Edits to a nanobody designed against barstar from Gimesia

Target, barstar (barnase inhibitor) from Gimesia, possibly a single domain: MNQLIVSVDPSRMENPDLDMRYDLFDFLDELFPDMLQDGGYDYAGTQPLLLIFIEISKESPRLQLDSLLEAIQSYQRFGADFKNAIQVFIDSVDSDPVNSYPDS

Starting nanobody, numbered sequentially along the chain: EVQLVESGGGLVQPGGSLRLSCAASGFTSRRRTLAWFRQAPGKEREFVAESIFPSRMRYGASVVGRFTMSRDDSKNTVYLQMNSLRAEDTAVYYCAASSFGRKEGQQPYWGQGTLVTVSS

In silico complex, binder last:
């Protein structure tokens, strides 16, 4: 497991804040110091979607995916509709990204 | 090198069905958007379908409900199932792919296209 991809659909948010590209990582980095690295962001597709990349340090073998996913879901700086606008995927070098939130 | 090869185009009557394939090779990353576009004579290229993640497909308004995109990872192939075809679906259909991630600005890769003609 190399990183998470947090996919944000801005059309599902009433007032999306462009600073979310940076603020999510800063929030998670404060909660999980020395375990994560900022993987940057990109845009994909025709809408488009905003993709936020959260890298998991190789020196962090005790980071639990569930704790990270819960932290992301609890993040409310962009408003209460943020958790309804995201999907979170686990991205590894040898497989397609696997959807990890929401549970379908 | 990245290569996209479309196949499955042809002549079909209105109301008929056709399945297009796009064989993809040469990708070094699984972080990619896969898409179908089409271009009718004298018109601009039109979005048909895209898959940014395996569990997420999006369709153009003119084809939603009639076309279905899918993929077969064991064959590195993307499909477009076209049902209830209409004369206005006549176009050259292109498979497209682009990478996403920390390296922004990569241009999409395009296949050569496959012609679909819907005519009675």
């Amino acid at each position: 497991m190399n990183q998470l991809i947090v996919s944000v659909d801005p059309s599902r948010m009433e007032n999306p804040d462009l600073d979310m590209r940076y603020d999510l990582f800063d929030f998670l980095d404060e909660l999980f110091p020395d375990m994560l690295q900022d993987g940057g962001y990109d845009y994909a597709g025709t809408q488009p979607l905003l993709l936020i990349f959260i890298e998991i340090s190789k020196e962090s073998p005790r980071l639990q995916l569930d704790s990270l996913l819960e932290a992301i879901q609890s993040y409310q700086r962009f408003g209460a509709d943020f958790k309804n606008a995201i999907q979170v995927f686990i991205d590894s070098v040898d497989s397609d990204p696997v959807n990890s939130y929401p549970d379908s | 090198e990245v290569q996209l090869v479309e196949s499955g185009g042809g002549l079909v009557q209105p109301g008929g069905s056709l399945r297009l394939s796009c064989a993809a090779s040469g990708f070094t990353s699984r972080r990619r958007t896969l898409a179908w576009f089409r271009q009718a004579p004298g018109k601009e290229r039109e979005f048909v379908a895209e898959s940014i993640f395996p569990s997420r497909m999006r369709y153009g308004a003119s084809v939603v409900g009639r076309f279905t995109m899918s993929r077969d990872d064991s064959k590195n192939t993307v499909y477009l199932q076209m049902n209830s075809l209409r004369a206005e679906d006549t176009a050259v259909y292109y498979c497209a792919a682009s990478s996403f991630g920390r390296k922004e600005g990569q241009q999409p890769y395009w296949g050569q296209g496959t012609l679909v003609t819907v005519s009675s």

All structures and binding changes described here were predicted by computation, and none was measured.

1. With the starting design as the parent, Arg58Lys lowered predicted affinity. In CDR2, Arg58 had hydrogen-bonded to target Thr46 and packed against target Gln47. Lysine kept the charge but may have lacked the reach of arginine's broad guanidinium group. The variant could not be placed reliably on the target, so its own contacts were unknown.

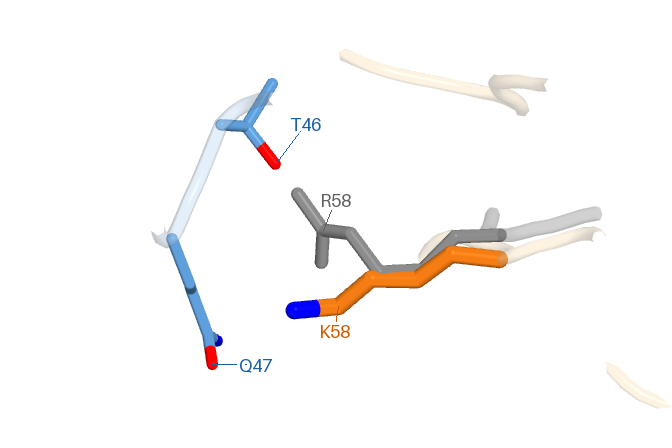
Arg58Lys beside target Thr46 and Gln47, with the old side chain in gray, the new one in orange and target residues in blue. Dashes in these pictures mark polar contacts in a single prediction; the text goes by what most predictions agree on, which may be fewer bonds.

2. With Arg31Phe, Glu50Leu and Phe53Asn introduced, modelled affinity fell. Arg31 in CDR1 had formed a salt bridge with target Asp91. In CDR2, Glu50 had hydrogen-bonded to target Thr46, and Phe53 had lain against target Ile5, Leu51, Phe89 and Pro97. The edits put greasy groups at polar contacts and an amide on a hydrophobic patch, so any could have contributed. No dependable pose emerged.

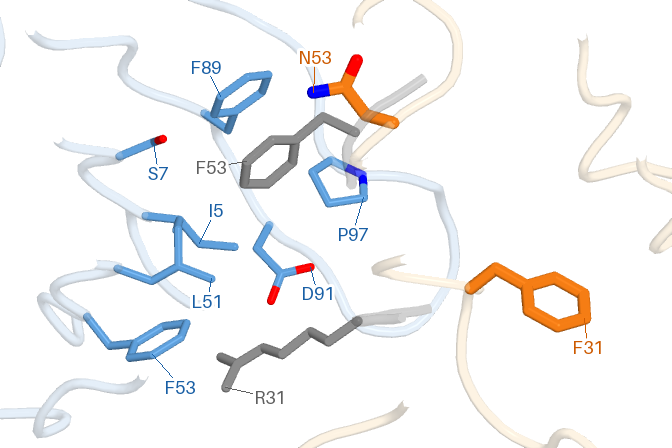
Phe53Asn and Arg31Phe overlaid on the parent's pose, with target Ile5, Leu51, Phe53, Phe89, Asp91 and Pro97.

3. On this prediction, Gly101Ser would make binding weaker. The backbone of Gly101 in CDR3 had hydrogen-bonded to target Asp42. Serine can make the same backbone bond, and the variant's placement was uncertain, so the contacts did not explain the loss.

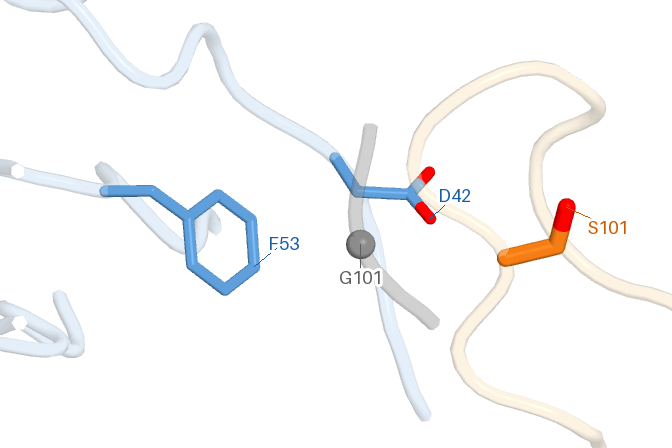
Gly101Ser overlaid on the parent's pose, with target Asp42 and Phe53.

4. Relative to the parent, Arg30Ser, Phe53Trp and Glu104Ser together reduced computed affinity. Arg30 in CDR1 had lain along target Asp94 to Asp96, pairing with the charge of Asp96, while Glu104 in CDR3 had only grazed target Asp42. Losing the salt bridge or crowding the hydrophobic patch with tryptophan were both plausible causes, but the binding mode was unresolved.

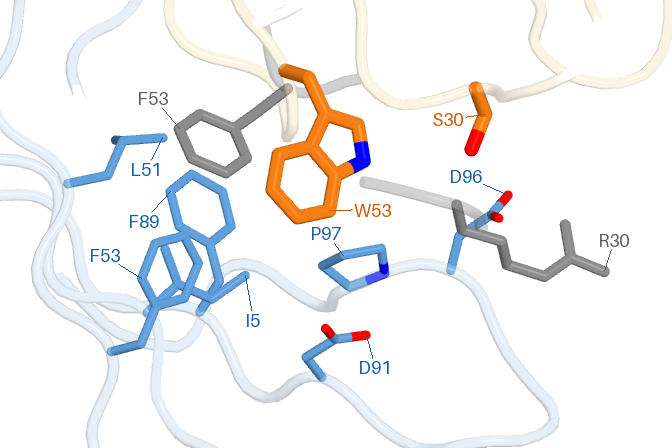
Phe53Trp and Arg30Ser with target Ile5, Leu51, Phe53, Phe89, Asp91, Asp96 and Pro97.

5. Once Glu104Pro was introduced, predicted affinity fell. The glutamate's marginal contact with target Asp42 offered little explanation. Proline restricts the backbone and may have disfavored the CDR3 conformation of this particular parent, although no reliable pose was available to show it.

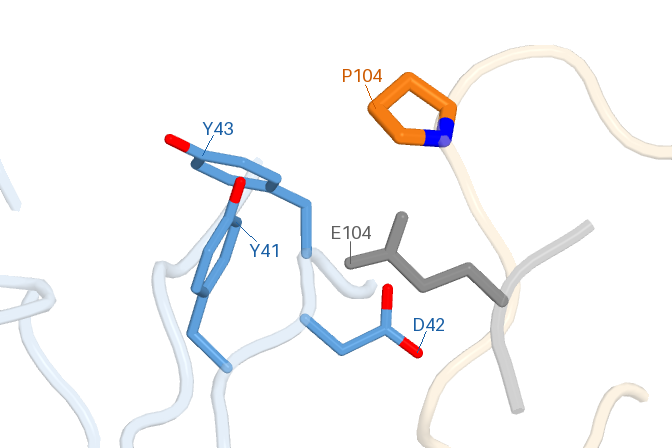
Glu104Pro overlaid on the parent's pose, with target Tyr41, Asp42 and Tyr43.

6. Arg102Lys was predicted to weaken binding. Arg102 in CDR3 had made no consistent contact with the target, and lysine preserved its charge. The variant did not dock convincingly, and the contacts gave no reason why.

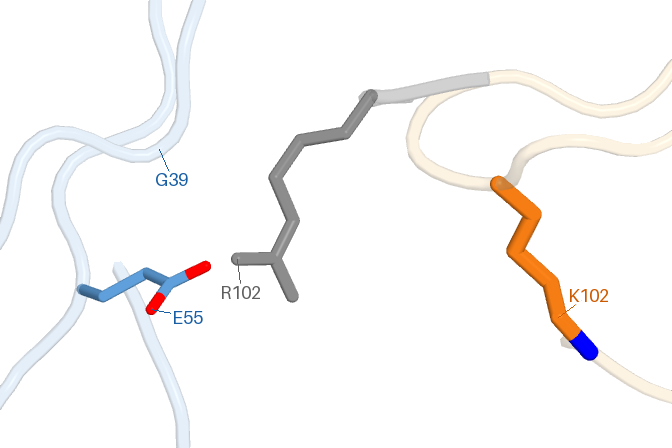
Arg102Lys overlaid on the parent's pose, with target Gly39 and Glu55.

7. Against the parent, Ser55Val, Phe100Met and Gly101Ile lowered expected affinity. Ser55 in CDR2 had only brushed target Phe89 and Asn99, whereas Phe100 in CDR3 had packed on target Ala44, Leu51 and Phe53. Flexible methionine may have covered that strand surface less well than a ring, or isoleucine may have crowded the approach to target Asp42. The new contacts were undetermined.

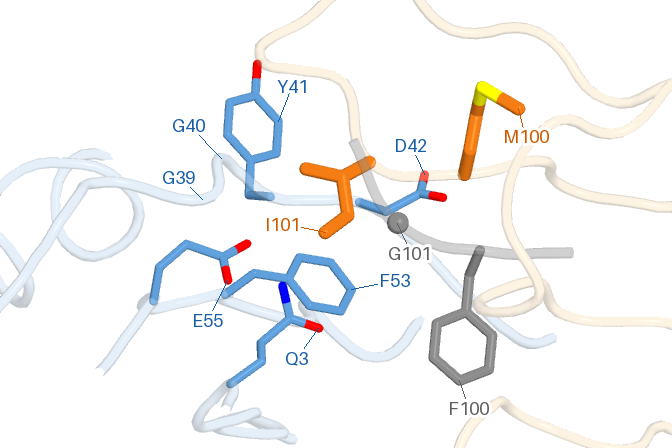
Phe100Met and Gly101Ile with target Gln3, Tyr41, Asp42, Phe53 and Glu55.

8. With Arg58Thr in place, modelled affinity declined, and no pose could be trusted. Threonine was probably too short to reach target Thr46 and Gln47. Together with trial 1, this suggested that neither a positive charge nor a small hydrogen-bonding group could stand in for arginine here.

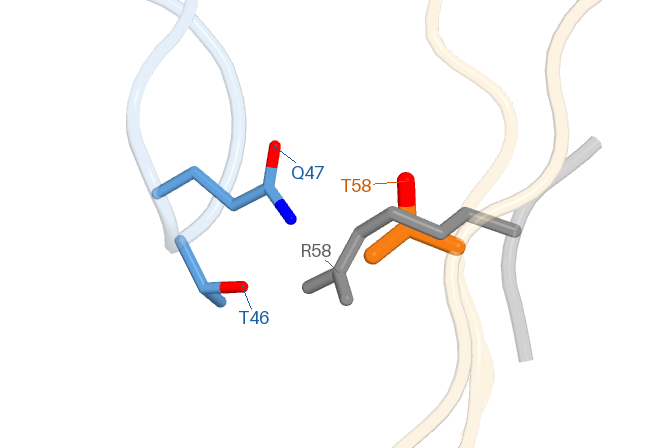
Arg58Thr with target Thr46 and Gln47.

9. On this prediction, Arg31Asn, Arg56Met and Gly101Met would weaken binding. Arg56 in CDR2 had formed a salt bridge with target Asp9, hydrogen-bonded to target Gln87 and touched target Leu49. The edits removed its charge and the one facing target Asp91, and added bulk at binder position 101. With the complex poorly defined, no single cause could be assigned.

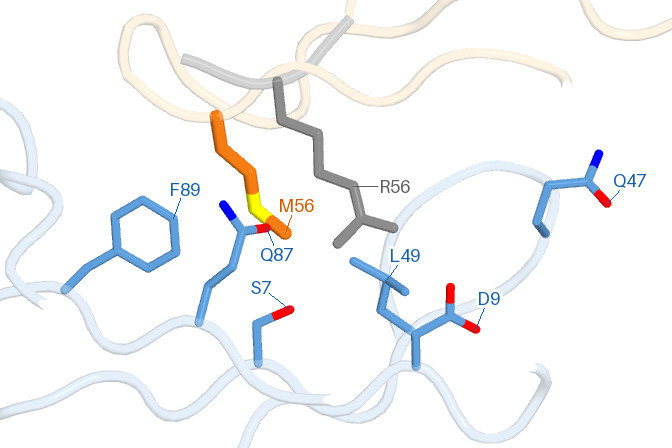
Arg56Met with target Ser7, Asp9, Gln47, Leu49, Gln87 and Phe89.

10. Compared with the parent, Arg30Tyr decreased predicted affinity and left the orientation uncertain. Arg30 had hydrogen-bonded to the backbone of target Asp94 and formed a salt bridge with target Asp96. A neutral ring presumably suited this acidic loop less well in the starting arrangement.

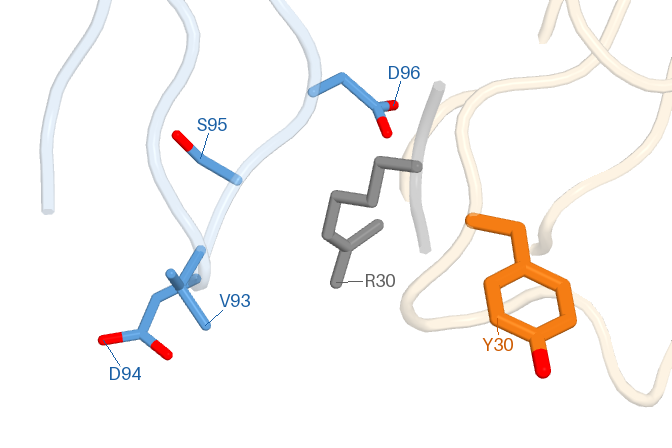
Arg30Tyr with target Val93, Asp94, Ser95 and Asp96.

11. With Arg30Ser, Phe53Pro and Phe100Ile introduced, computed affinity fell. The variant lacked the charge facing target Asp96, the ring against target Ile5 and Phe89, and the ring against target Ala44 and Leu51. Reduced hydrophobic cover was a possible cause, but the edits were not separated and no clear pose resulted.

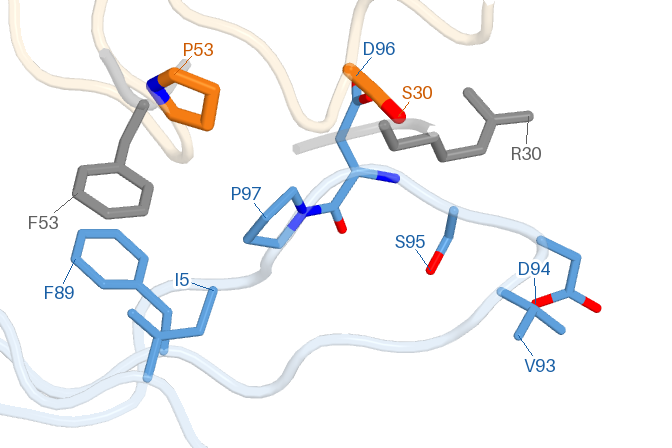
Arg30Ser and Phe53Pro overlaid on the parent's pose, with target Ile5, Phe89, Asp94, Asp96 and Pro97.

12. Thr33Ser, Arg102Ala and Glu104Pro were together predicted to make binding weaker. Thr33 in CDR1 had lightly touched target Ala44 and Gly45, and the other two residues had made little or no contact. The variant's position was uncertain, and the old contacts did not account for the result. Glu104Pro alone had already been unfavorable in this parent.

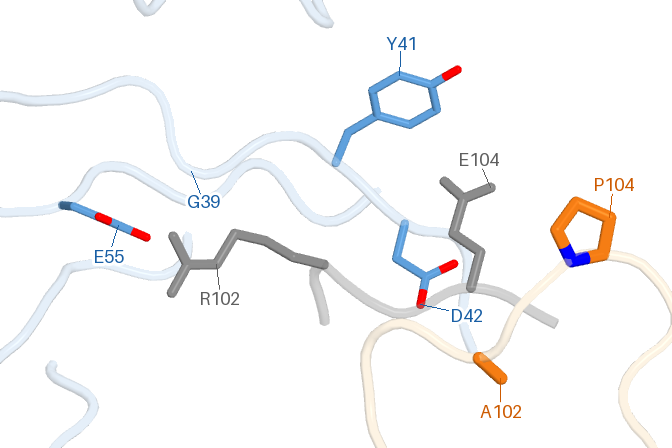
Arg102Ala and Glu104Pro overlaid on the parent's pose, with target Gly39, Tyr41, Asp42 and Glu55.

13. With the parent as the baseline, Phe53Ile, Pro54Ala and Arg56Leu raised predicted affinity. Ile53 kept the packing on target Ile5, Phe89 and Pro97 but not Leu51, which binder Ile52 now reached. Ala54 touched target Asp96, as proline had. Leu56 gave up the contacts with target Asp9, Leu49 and Gln87 and packed on target Phe89, as did binder Ser55. Framework Phe37 gained contact with target Thr46, while binder Arg30 left the acidic loop. CDR2 may have settled more closely onto the hydrophobic strands, outweighing the lost polar contacts, though no edit was tested alone. This variant became the parent.

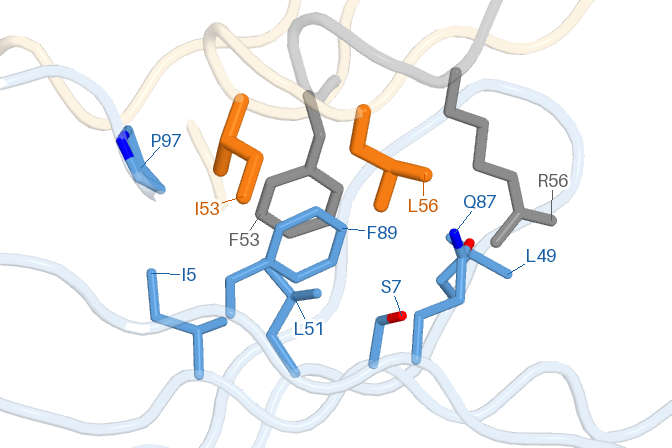
Phe53Ile and Arg56Leu with target Ile5, Ser7, Leu49, Leu51, Gln87, Phe89 and Pro97.

14. With Ile52Leu introduced, modelled affinity fell sharply. Ile52 in CDR2 had fitted against target Ala44, Leu49 and Leu51. Leucine has the same size and similar hydrophobicity but branches farther from the backbone, which suggested that shape mattered here. No credible pose remained.

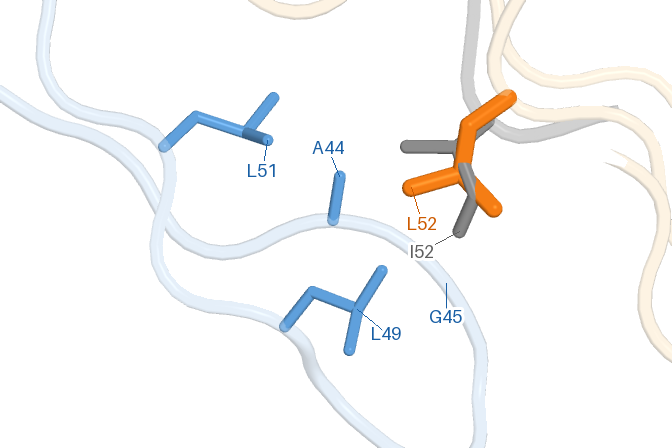
Ile52Leu with target Ala44, Gly45, Leu49 and Leu51.

15. On this prediction, Arg30Tyr, Phe100Val and Gly101Lys would make binding much weaker. In this parent Arg30 only skimmed target Val93, while Phe100 packed on target Asp42, Ala44 and Leu51, and the Gly101 backbone hydrogen-bonded to target Asp42 and Tyr43. The CDR3 edits thus seemed the likelier causes, shrinking the ring and adding a long side chain where the backbones met. The variant's contacts could not be established.

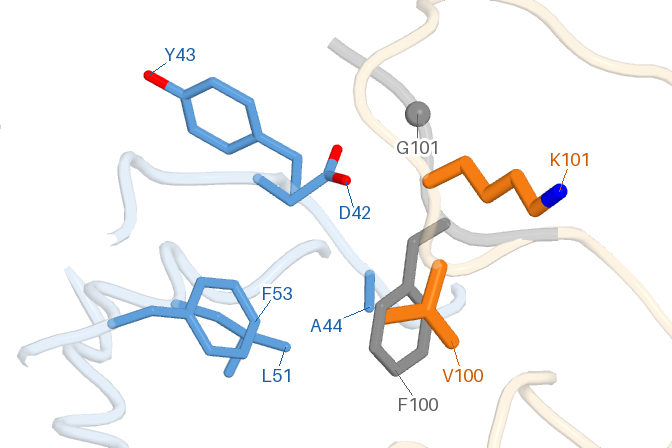
Phe100Val and Gly101Lys overlaid on the parent's pose, with target Asp42, Tyr43, Ala44, Leu51 and Phe53.

16. Relative to the parent, Ser55Gly, Leu56Pro and Phe100Gly greatly lowered computed affinity. Ser55 had hydrogen-bonded to the backbone of target Pro97 and, like Leu56, packed on target Phe89. The glycines stripped side chains from both CDR2 and CDR3, and proline may have distorted CDR2. Any of these could have accounted for the loss, and the pose was indeterminate.

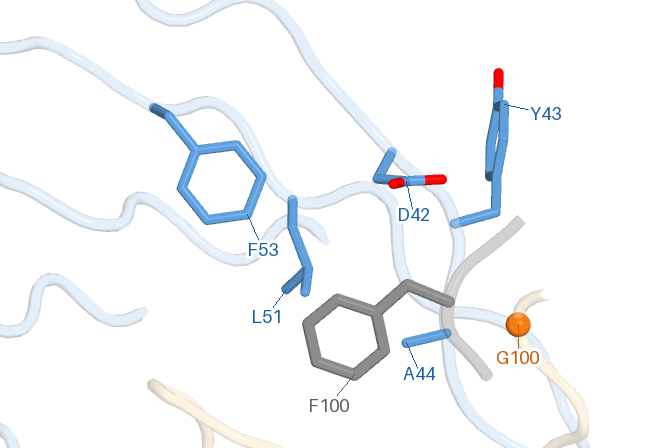
Phe100Gly overlaid on the parent's pose, with target Asp42, Tyr43, Ala44, Leu51 and Phe53.

17. With Arg31Lys, Ile52Leu and Ile53Tyr in place, expected affinity dropped steeply, again without a reliable pose. Arg31 had rested on target Phe53, and Ile53 on target Ile5, Phe89 and Pro97. Because Ile52Leu alone had produced a large predicted loss, the trial said little about the lysine or tyrosine.

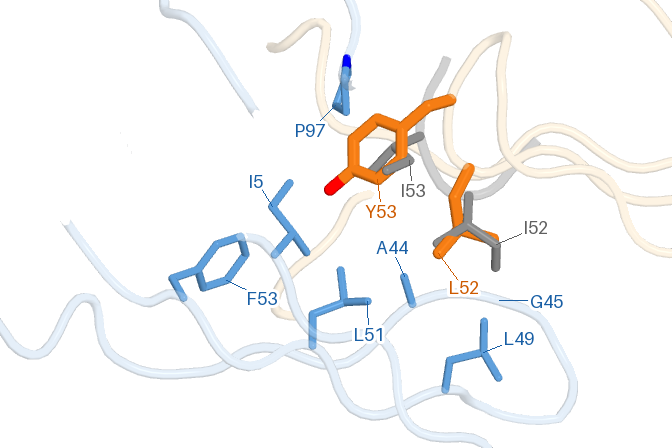
Ile52Leu and Ile53Tyr with target Ile5, Ala44, Gly45, Leu49, Leu51, Phe53 and Pro97.

18. Gly101Ser was predicted to make binding stronger in this parent. Ser101 kept the backbone-to-backbone hydrogen bond with target Tyr43 but lost the bond to target Asp42. That aspartate now formed a salt bridge with binder Arg102, and binder Glu104 packed on target Tyr43 and Pro48. Serine may have favored a loop shape that brought these neighbors onto the target. The same edit had been unfavorable in trial 3, so its benefit apparently depended on the remodelled CDR2. The variant became the parent.

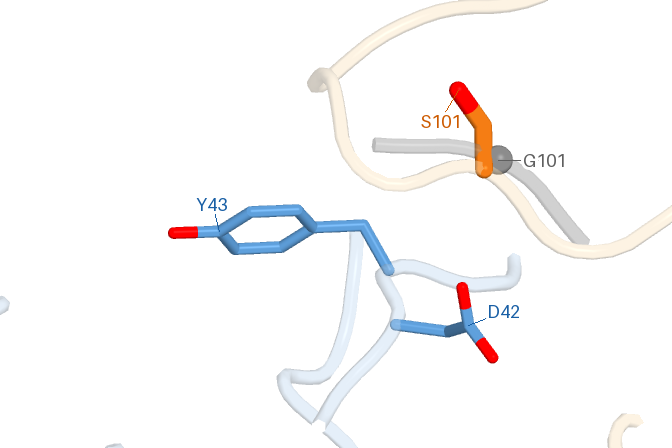
Gly101Ser with target Asp42 and Tyr43.

19. Against the parent, Ile53Phe, Phe100Tyr and Glu104Pro increased predicted affinity. The restored Phe53 reached target Ile5, which isoleucine no longer touched, as well as Phe89 and Pro97. Tyr100 retained target Asp42, Ala44 and Leu51 but lost contact with target Phe53. Pro104 packed on target Tyr43 and Pro48, as glutamate had. Elsewhere, binder Thr33 packed on target Gly45, and binder Arg58 formed a salt bridge with target Asp9. Proline, unfavorable in trial 5, may have suited the nonpolar surface that position 104 now faced, but the gain could not be apportioned. All three edits were retained.

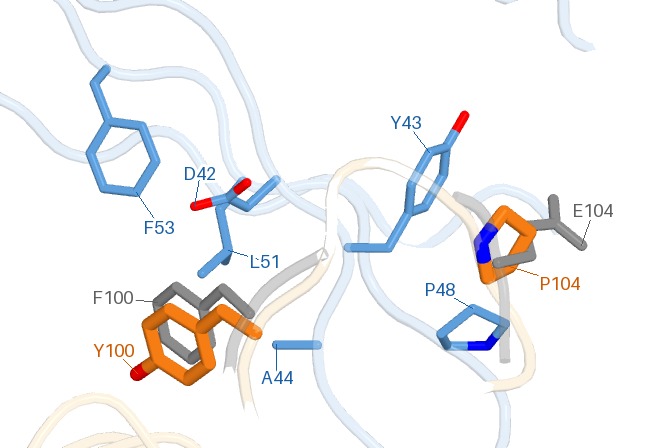
Phe100Tyr and Glu104Pro with target Asp42, Tyr43, Ala44, Pro48, Leu51 and Phe53.

The design from trial 19 was the best overall, differing from the start by Pro54Ala, Arg56Leu, Phe100Tyr, Gly101Ser and Glu104Pro. Its predicted binding was far stronger than that of the starting design, and its interface was modelled with moderate confidence.

Final nanobody: EVQLVESGGGLVQPGGSLRLSCAASGFTSRRRTLAWFRQAPGKEREFVAESIFASLMRYGASVVGRFTMSRDDSKNTVYLQMNSLRAEDTAVYYCAASSYSRKPGQQPYWGQGTLVTVSS

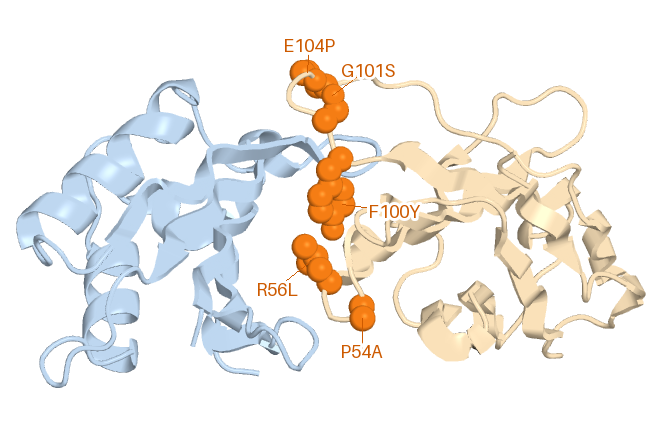
The whole final complex, with the target in pale blue, the binder in pale orange and side chains differing from the start as orange spheres.

The predictions favored hydrophobic cover of the target's strands. On the binder, this meant isoleucine at 52 against target Ala44 and Leu51, phenylalanine at 53 against target Ile5, Phe89 and Pro97, leucine at 56 against target Phe89, and an aromatic ring at 100 beside target Asp42, Ala44 and Leu51. Only the preference at 52 was tested by a single edit.

Polar contacts bordered this core. Binder Glu50, flanked by framework Phe37 and Phe47, hydrogen-bonded to target Thr46, while binder Thr33 and Ser55 bonded to the backbones of target Gly45 and Pro97. Arginines at binder positions 58 and 102 paired with target Asp9 and Asp42, whereas the initial CDR1 salt bridges were absent from the final model. Once CDR2 had been remodelled, the predictions favored serine at 101, its backbone paired with target Tyr43, and accepted proline at 104 against target Tyr43 and Pro48.

The predictions disfavored leucine at binder position 52 and, in the starting design, lysine at 58 or 102, threonine at 58 and tyrosine at 30. Variants with a nonaromatic residue at 100 or a bulky one at 101 also had weaker predicted binding, although each carried other edits.